Biochemist: The target is holo-[acyl-carrier-protein] synthase from Abyssicoccus albus: MIVGVGTDITTVSRFERIIEKNARFAAKILTPSELSVYNDKKGMNQLQYLAGRFAVKEAVAKAFGTGIGELNFQHIECLNNELGAPIVNVINNRIDSRYHNLMIHASISHNEDQVVAFVVIEEECVE

The starting nanobody, numbered sequentially along its chain, is: EVQLVESGGGLVQAGGSLRLSCVASGIDFSDDPLAWYRQPPGNERDWVATIYRSDTHYADSVKGRFTVSRDNAKNTLYLQMNSLEPEDTATYYCWDLDYDIWGQGTLVTVSS

Predicted structure:
Amino acid sequence: MIVGVGTDITTVSRFERIIEKNARFAAKILTPSELSVYNDKKGMNQLQYLAGRFAVKEAVAKAFGTGIGELNFQHIECLNNELGAPIVNVINNRIDSRYHNLMIHASISHNEDQVVAFVVIEEECVE
Amino acid sequence: EVQLVESGGGLVQAGGSLRLSCVASGIDFSDDPLAWYRQPPGNERDWVATIYRSDTHYADSVKGRFTVSRDNAKNTLYLQMNSLEPEDTATYYCWDLDYDIWGQGTLVTVSS
Repeated sequence: MIVGVGTDITTVSRFERIIEKNARFAAKILTPSELSVYNDKKGMNQLQYLAGRFAVKEAVAKAFGTGIGELNFQHIECLNNELGAPIVNVINNRIDSRYHNLMIHASISHNEDQVVAFVVIEEECVE
Repeated sequence: EVQLVESGGGLVQAGGSLRLSCVASGIDFSDDPLAWYRQPPGNERDWVATIYRSDTHYADSVKGRFTVSRDNAKNTLYLQMNSLEPEDTATYYCWDLDYDIWGQGTLVTVSS
């Protein structure tokens, strides 16, 4: 059963301005695993990665109906499987258990300057 | 240079209303995720409300009573607090996520 959907769109160039004024911004948005991926990228690819992860995490929070607040950026991790598809998980075991027993599906698309994320959350089937 | 300054706090009776303001200087926060937090006396800082573009979100304890909004022309974030309860007594802070900056806070005291 689908319990929520969320979308977010953001401008890639926005993040260039932010990281120039706040060197710690990427580490605030990205989990350690995501930050490792980010640090291996360069130029526009690096900014697109950061913008994409920001958009996915905002979309996840919207899909839960909470927005970023109790559920924050370090609680959400978006990595890629072997096929390059985004795999999204809530990774902090100290927050409310309502965030942990759900399947999170995400799609990310971008052009030169914009990134869009789309998220669907459904109840996990216990078998 | 970059500052967030809260105002509008004060003493109010239970059931009353207040409107808090947070004015930014040194930055244009019109596209930033912005939030209100509060720190009750002797307690940790708790999340109250978030606004990002047109989307607003609220902690369960304030839903239906508080409204967050912004005026980008004035570079100002607002929190309208209605039906105030003694449990709402706290120092209220605004926060800009993108720059990770906080205001100095404004004290709200709700008497019974």

Structural biologist: Every structure and binding effect here is a computer prediction, not a measurement.

Biochemist: The first step makes two CDR3 replacements, L to A at position 97 and D to G at position 100. What do the original residues touch?

Structural biologist: L97 rests against the target's F25 and F73, and D100 forms a salt bridge with its K28. The variant ranks worse, with no reliable placement on the target. Shrinking both side chains probably removes useful contact, so the start remains the working design.

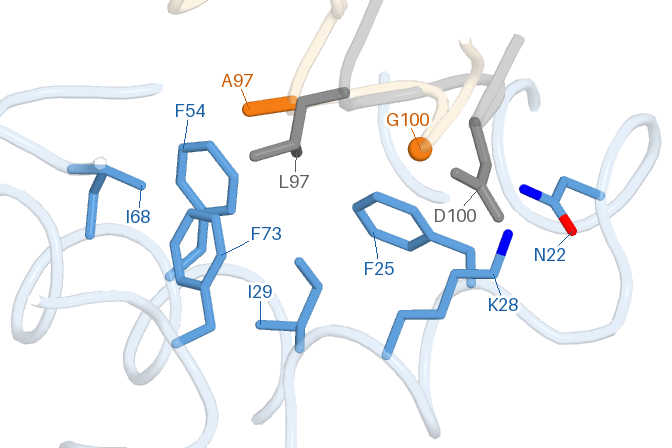
L to A at 97 and D to G at 100 near target F25, K28 and F73, with old side chains gray, new ones orange and target residues blue. Each close-up shows one of several predicted models, with close polar atoms joined by dashes; a bond that most other predictions lack is treated as absent in the text.

Biochemist: What about H to Y at position 57, in CDR2?

Structural biologist: H57 lies along the target's loop residues T66 and G67, hydrogen bonding to the G67 backbone. Tyrosine ranks better and enters the working design. It gives up that bond but also reaches G65, suggesting that a broad ring suits this flat, glycine-rich loop.

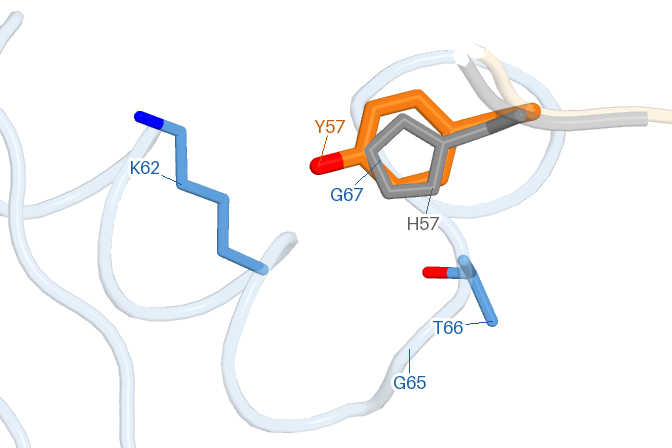
H to Y at 57 beside target G65, T66 and G67.

Biochemist: Next come P to Y at position 33, in CDR1, and L to Y at position 97.

Structural biologist: P33 only grazes the target's R14, F54 and E58, while L97 meets F25 and F73. This pair ranks worse and is dropped. Y33 hydrogen bonds to target E58 and Y97 to the K28 backbone, but Y97 leaves F25 and the binder's Y52 loses target D8. Those losses may outweigh the gains.

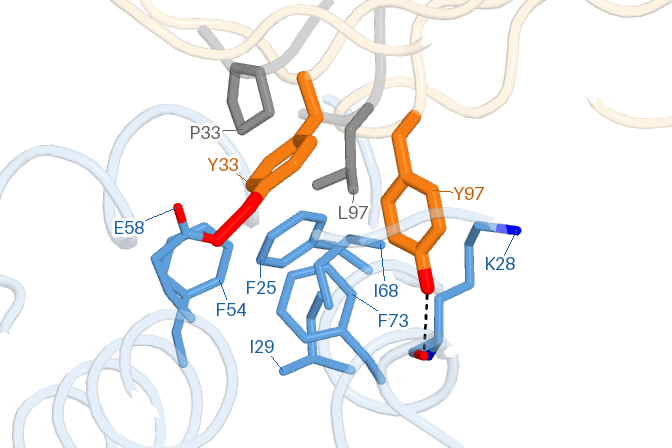
P to Y at 33 and L to Y at 97 among target F25, K28, F54, E58 and F73.

Biochemist: And T to S at position 50 with R to I at position 53?

Structural biologist: In CDR2, T50 hydrogen bonds to the target's I68 backbone, while R53 forms a salt bridge with D8 and bonds to the I9 backbone. The result ranks far worse, and its binding mode is uncertain. Isoleucine can make neither of arginine's polar links, a plausible cause, although serine may contribute.

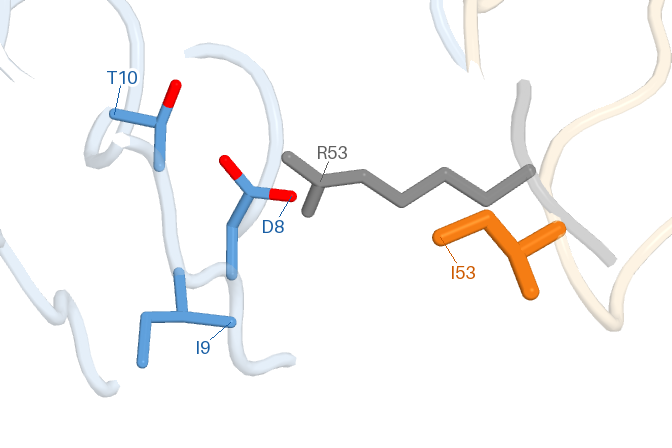
R to I at 53 near target D8, I9 and T10.

Biochemist: How about D to G at position 98 with D to S at position 100?

Structural biologist: D98 pairs with the target's R14, touches I18 and makes a backbone hydrogen bond to N22; D100 pairs with K28. Far worse is how this one ranks. G98 merely brushes target I18 and F25, and S100 touches K28 without a charge. Both salt bridges vanish with apparently too little in return.

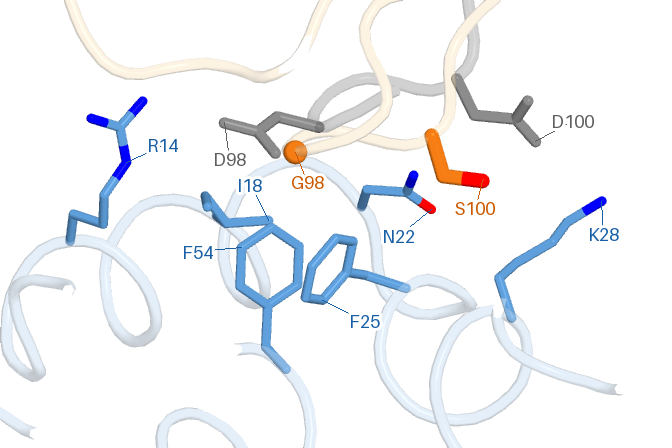
D to G at 98 and D to S at 100 near target R14, I18, F25 and K28.

Biochemist: What does Y to Q at position 57 do?

Structural biologist: Y57 covers the target's G65, T66 and G67. With glutamine the design ranks far worse, and no dependable complex emerges. A flexible polar chain is presumably a poor substitute for a flat ring here.

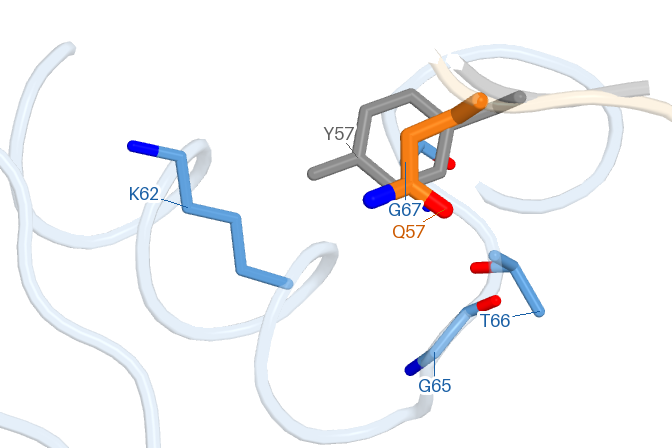
Y to Q at 57 beside target G65, T66 and G67.

Biochemist: Now P to Y at position 33, with D to M at position 98.

Structural biologist: P33 has only glancing contacts, and D98 engages the target's R14, I18 and N22. The combination ranks better and becomes the working design. Y33 hydrogen bonds to target E58 and the I68 backbone, while M98 nestles against I18, F25 and F54. The binder's Y52 again loses target D8, but its D31 takes up a salt bridge with R14. Filling the hydrophobic patch while keeping R14 paired may explain the gain, though neither replacement is isolated.

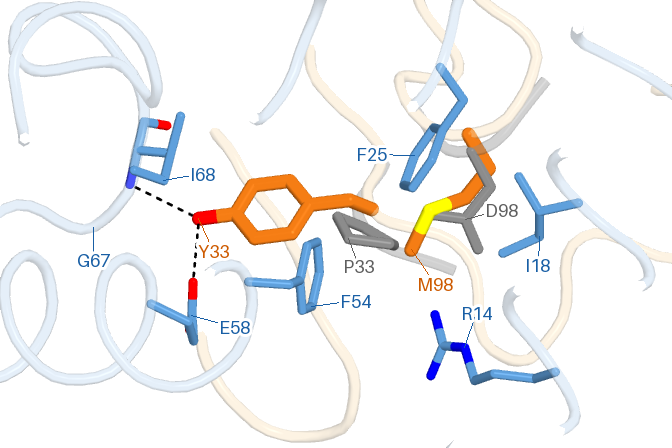
P to Y at 33 and D to M at 98 among target I18, F25, F54, E58 and I68.

Biochemist: Then L to Y at position 97, with D to L at position 100?

Structural biologist: L97 now touches just the target's F73, and D100 still pairs with K28. This step ranks better, and both replacements are kept. Y97 spans target I68 and F73, while L100 lies against N22, R24 and K28. Broader contact seems to compensate for the salt bridge. Y33 and Y97 ranked worse together earlier, so their value may depend on the residues at 98 and 100.

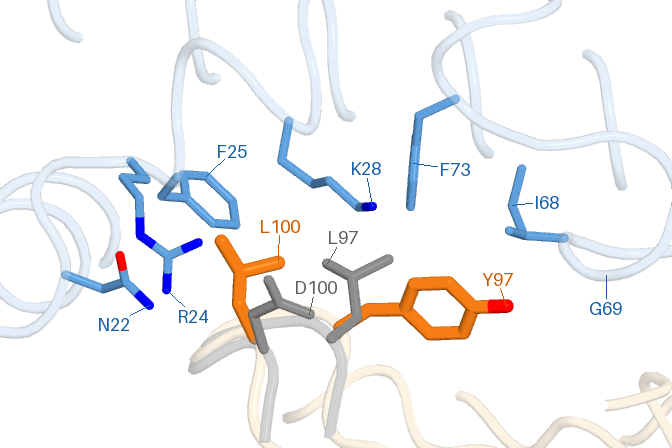
L to Y at 97 and D to L at 100 near target N22, R24, K28, I68 and F73.

Biochemist: Back in CDR2, what about Y to K at position 52?

Structural biologist: Y52 currently hydrogen bonds to the target's R14 and leans on F54 and E58. Lysine ranks worse. It forms a salt bridge with E58 but puts positive charge near R14, and the binder's R53 loses its links to target D8 and I9. This site of mixed charges probably prefers a neutral residue.

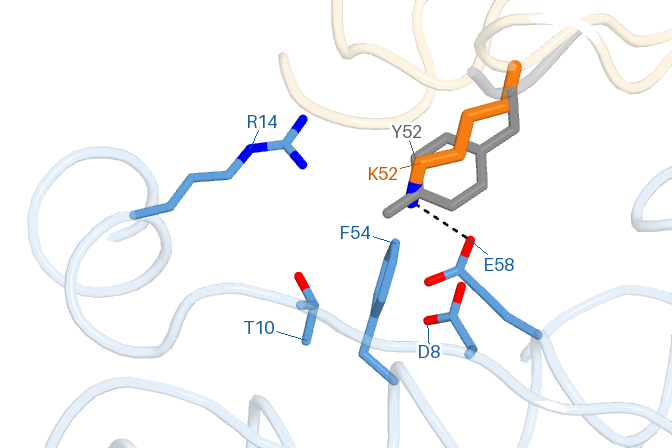
Y to K at 52 near target D8, R14, F54 and E58.

Biochemist: Take M to E at position 98 with Y to L at position 99.

Structural biologist: M98 sits among the target's F15, I18, F25 and F54; Y99 touches I18 and K21, with a backbone bond to N22. The design ranks worse. E98 pairs with target R14 but leaves the phenylalanines, and the binder's D31 and D32 lose their R14 salt bridges. L99 retains K21 and N22 but not I18. Trading hydrophobic contact for an already satisfied charge looks costly.

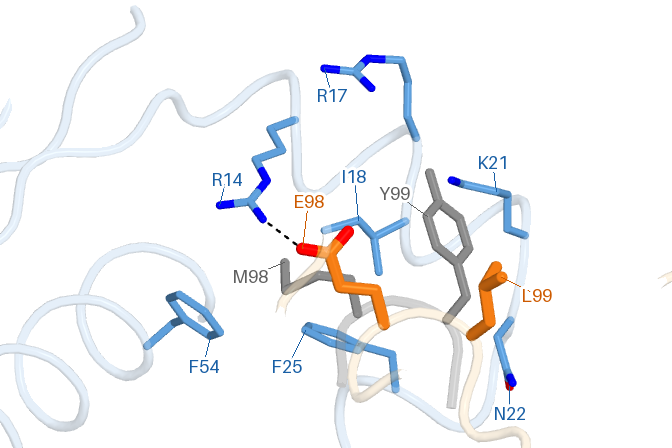
M to E at 98 and Y to L at 99 near target R14, I18, K21, F25 and F54.

Biochemist: And Y to D at position 52?

Structural biologist: That removes the tyrosine contacting the target's R14, F54 and E58, and it ranks far worse. D52 lands near acidic target residues D8 and E58, where repulsion is likely. The binder also loses the D31 and D32 salt bridges to R14, and Y33's bond to E58.

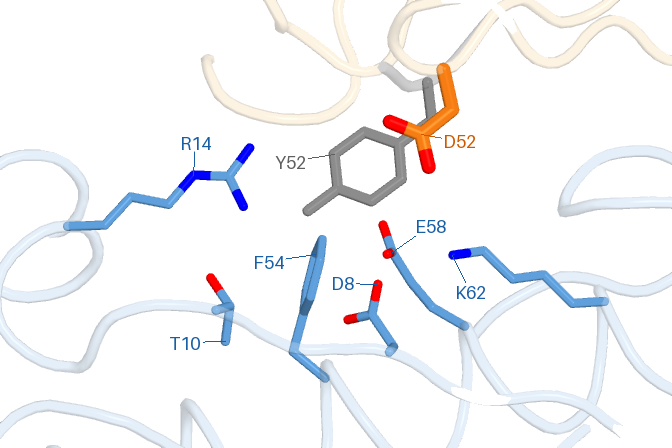
Y to D at 52 near target D8, R14 and E58.

Biochemist: How does D to N at position 32 fare with Y to F at position 52?

Structural biologist: Both residues engage the target's R14, D32 by a salt bridge and Y52 by a hydrogen bond. Together the replacements rank worse. N32 keeps only a hydrogen bond to R14, and F52, lacking the hydroxyl, touches only target E58. A looser hold on R14 is a likely reason, though the effects cannot be separated.

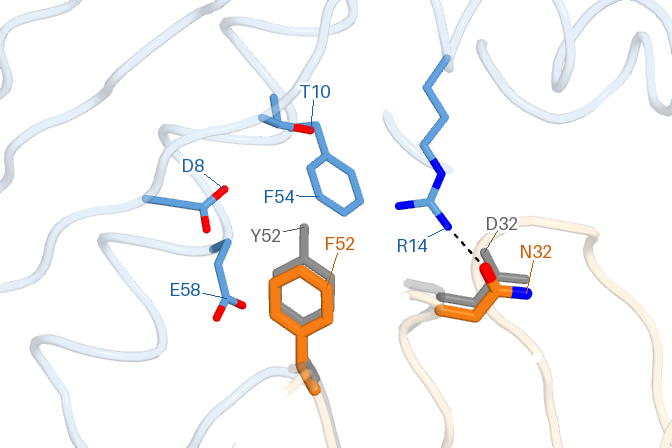
D to N at 32 and Y to F at 52 near target R14, F54 and E58.

Biochemist: Consider Y to P at position 57 with M to V at position 98.

Structural biologist: Y57 covers the target's G65 through G67, and M98 fills the patch around F25 and F54. This variant ranks far worse. P57 misses G65, V98 keeps target I18 but none of the phenylalanines, and the binder's D31 lets go of R14. Both side chains appear too short.

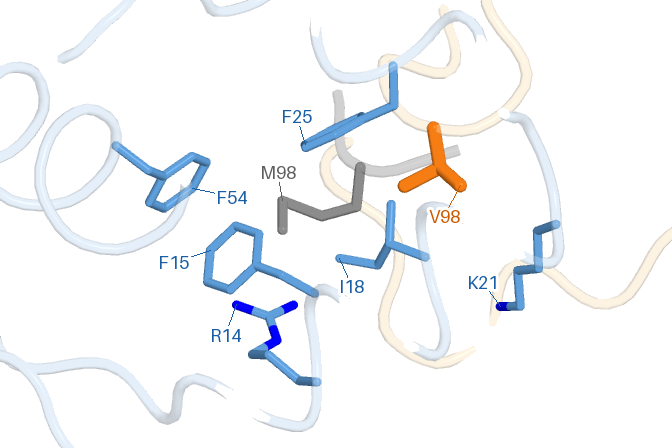
M to V at 98 near target F15, I18, F25 and F54.

Biochemist: What happens with Y to Q at position 99?

Structural biologist: Y99 lies against the target's I18 and K21, its backbone bonded to N22. Glutamine ranks better and joins the working design. Q99 retains only the backbone bond, so the contacts do not explain the improvement.

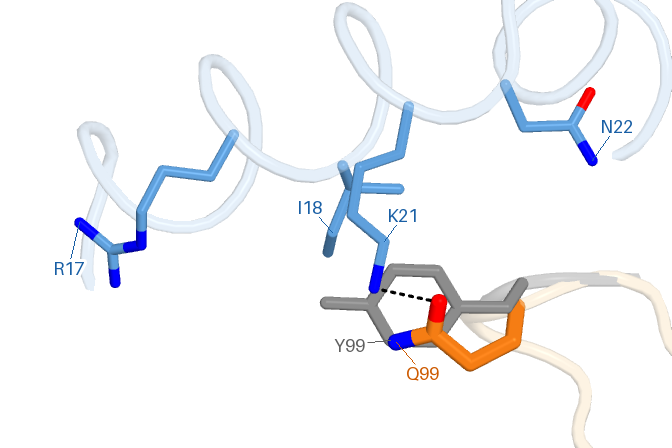
Y to Q at 99 near target I18, K21 and N22.

Biochemist: And Y to H at position 57, with M to E at position 98?

Structural biologist: Y57 lies across the target's G65 through G67, and M98 contacts F25 and F54. The pair ranks far worse. H57 regains the G67 backbone bond but loses G65. E98 swaps the phenylalanines for target R14, which the binder's D31 releases, and Q99 loses its bond to target N22. Both replacements probably hurt, consistent with the earlier steps.

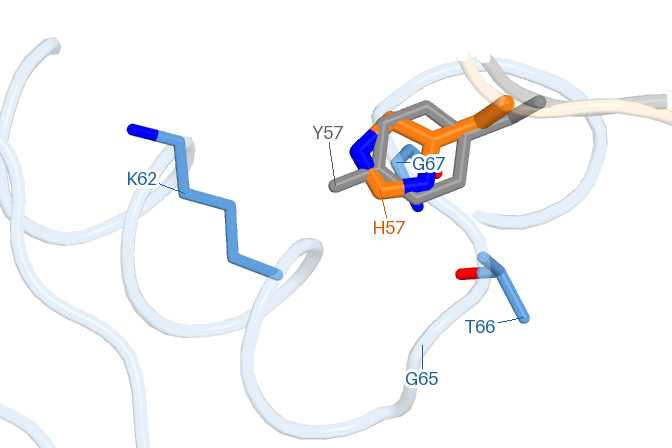
Y to H at 57 beside target G65, T66 and G67.

Biochemist: What about Y to R at position 33?

Structural biologist: Y33 touches the target's F54, E58 and I68, hydrogen bonding to E58 and the I68 backbone. Arginine ranks worse. It forms a salt bridge with E58 and reaches F73, but loses F54 and the backbone bond. Tyrosine's combination of ring and hydroxyl seems the closer fit.

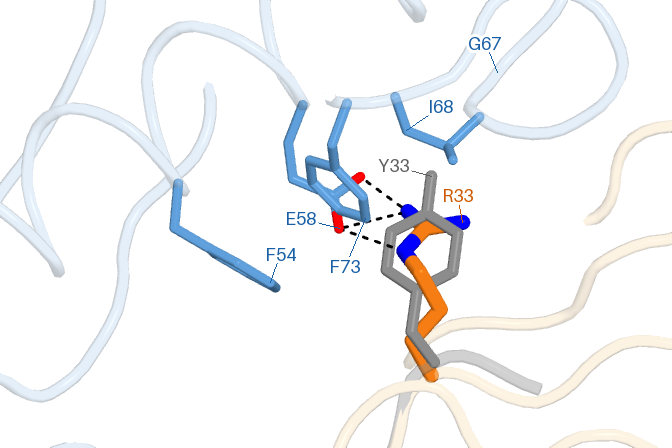
Y to R at 33 near target F54, E58, I68 and F73.

Biochemist: Which design is best overall?

Structural biologist: The working design carrying Y33, Y57, Y97, M98, Q99 and L100. It ranks far better than the start, with a confidently predicted interface: EVQLVESGGGLVQAGGSLRLSCVASGIDFSDDYLAWYRQPPGNERDWVATIYRSDTYYADSVKGRFTVSRDNAKNTLYLQMNSLEPEDTATYYCWDYMQLIWGQGTLVTVSS

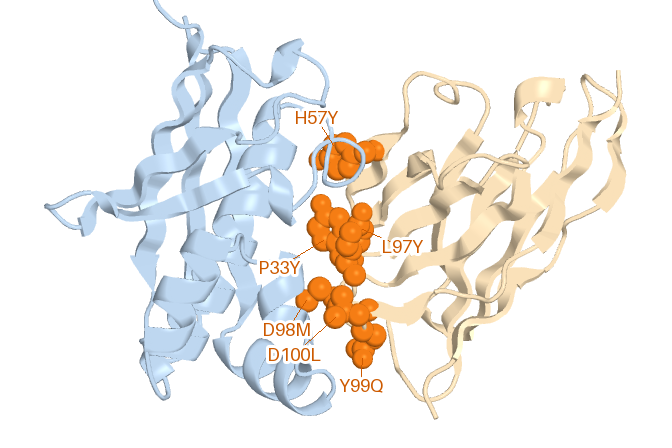
The whole final complex, with the target pale blue, the binder pale orange and side chains that differ from the start as orange spheres.

Biochemist: So what does this target want from a binder?

Structural biologist: The predictions favor tyrosines at binder position 57 over the target's G65 to G67 loop, at 33 against E58 and I68, and at 52 between R14 and E58. In CDR3 they favor Y97 by target I68 and F73, a long hydrophobic M98 against F25 and F54, and L100 near K28, although these arrived in paired replacements. Glutamine is preferred to tyrosine at 99, for unclear reasons.

Around these, the modelled interface keeps binder D31 and D32 paired with target R14, R53 with D8, and D55 with K62, while binder T50 and W47 hold the target's I68 to E70 loop. The predictions argue against either charge at 52, arginine at 33, smaller or flexible residues at 57, and short or acidic ones at 98. A new salt bridge is not expected to help when it costs well-fitted hydrophobic contact or displaces an existing pair.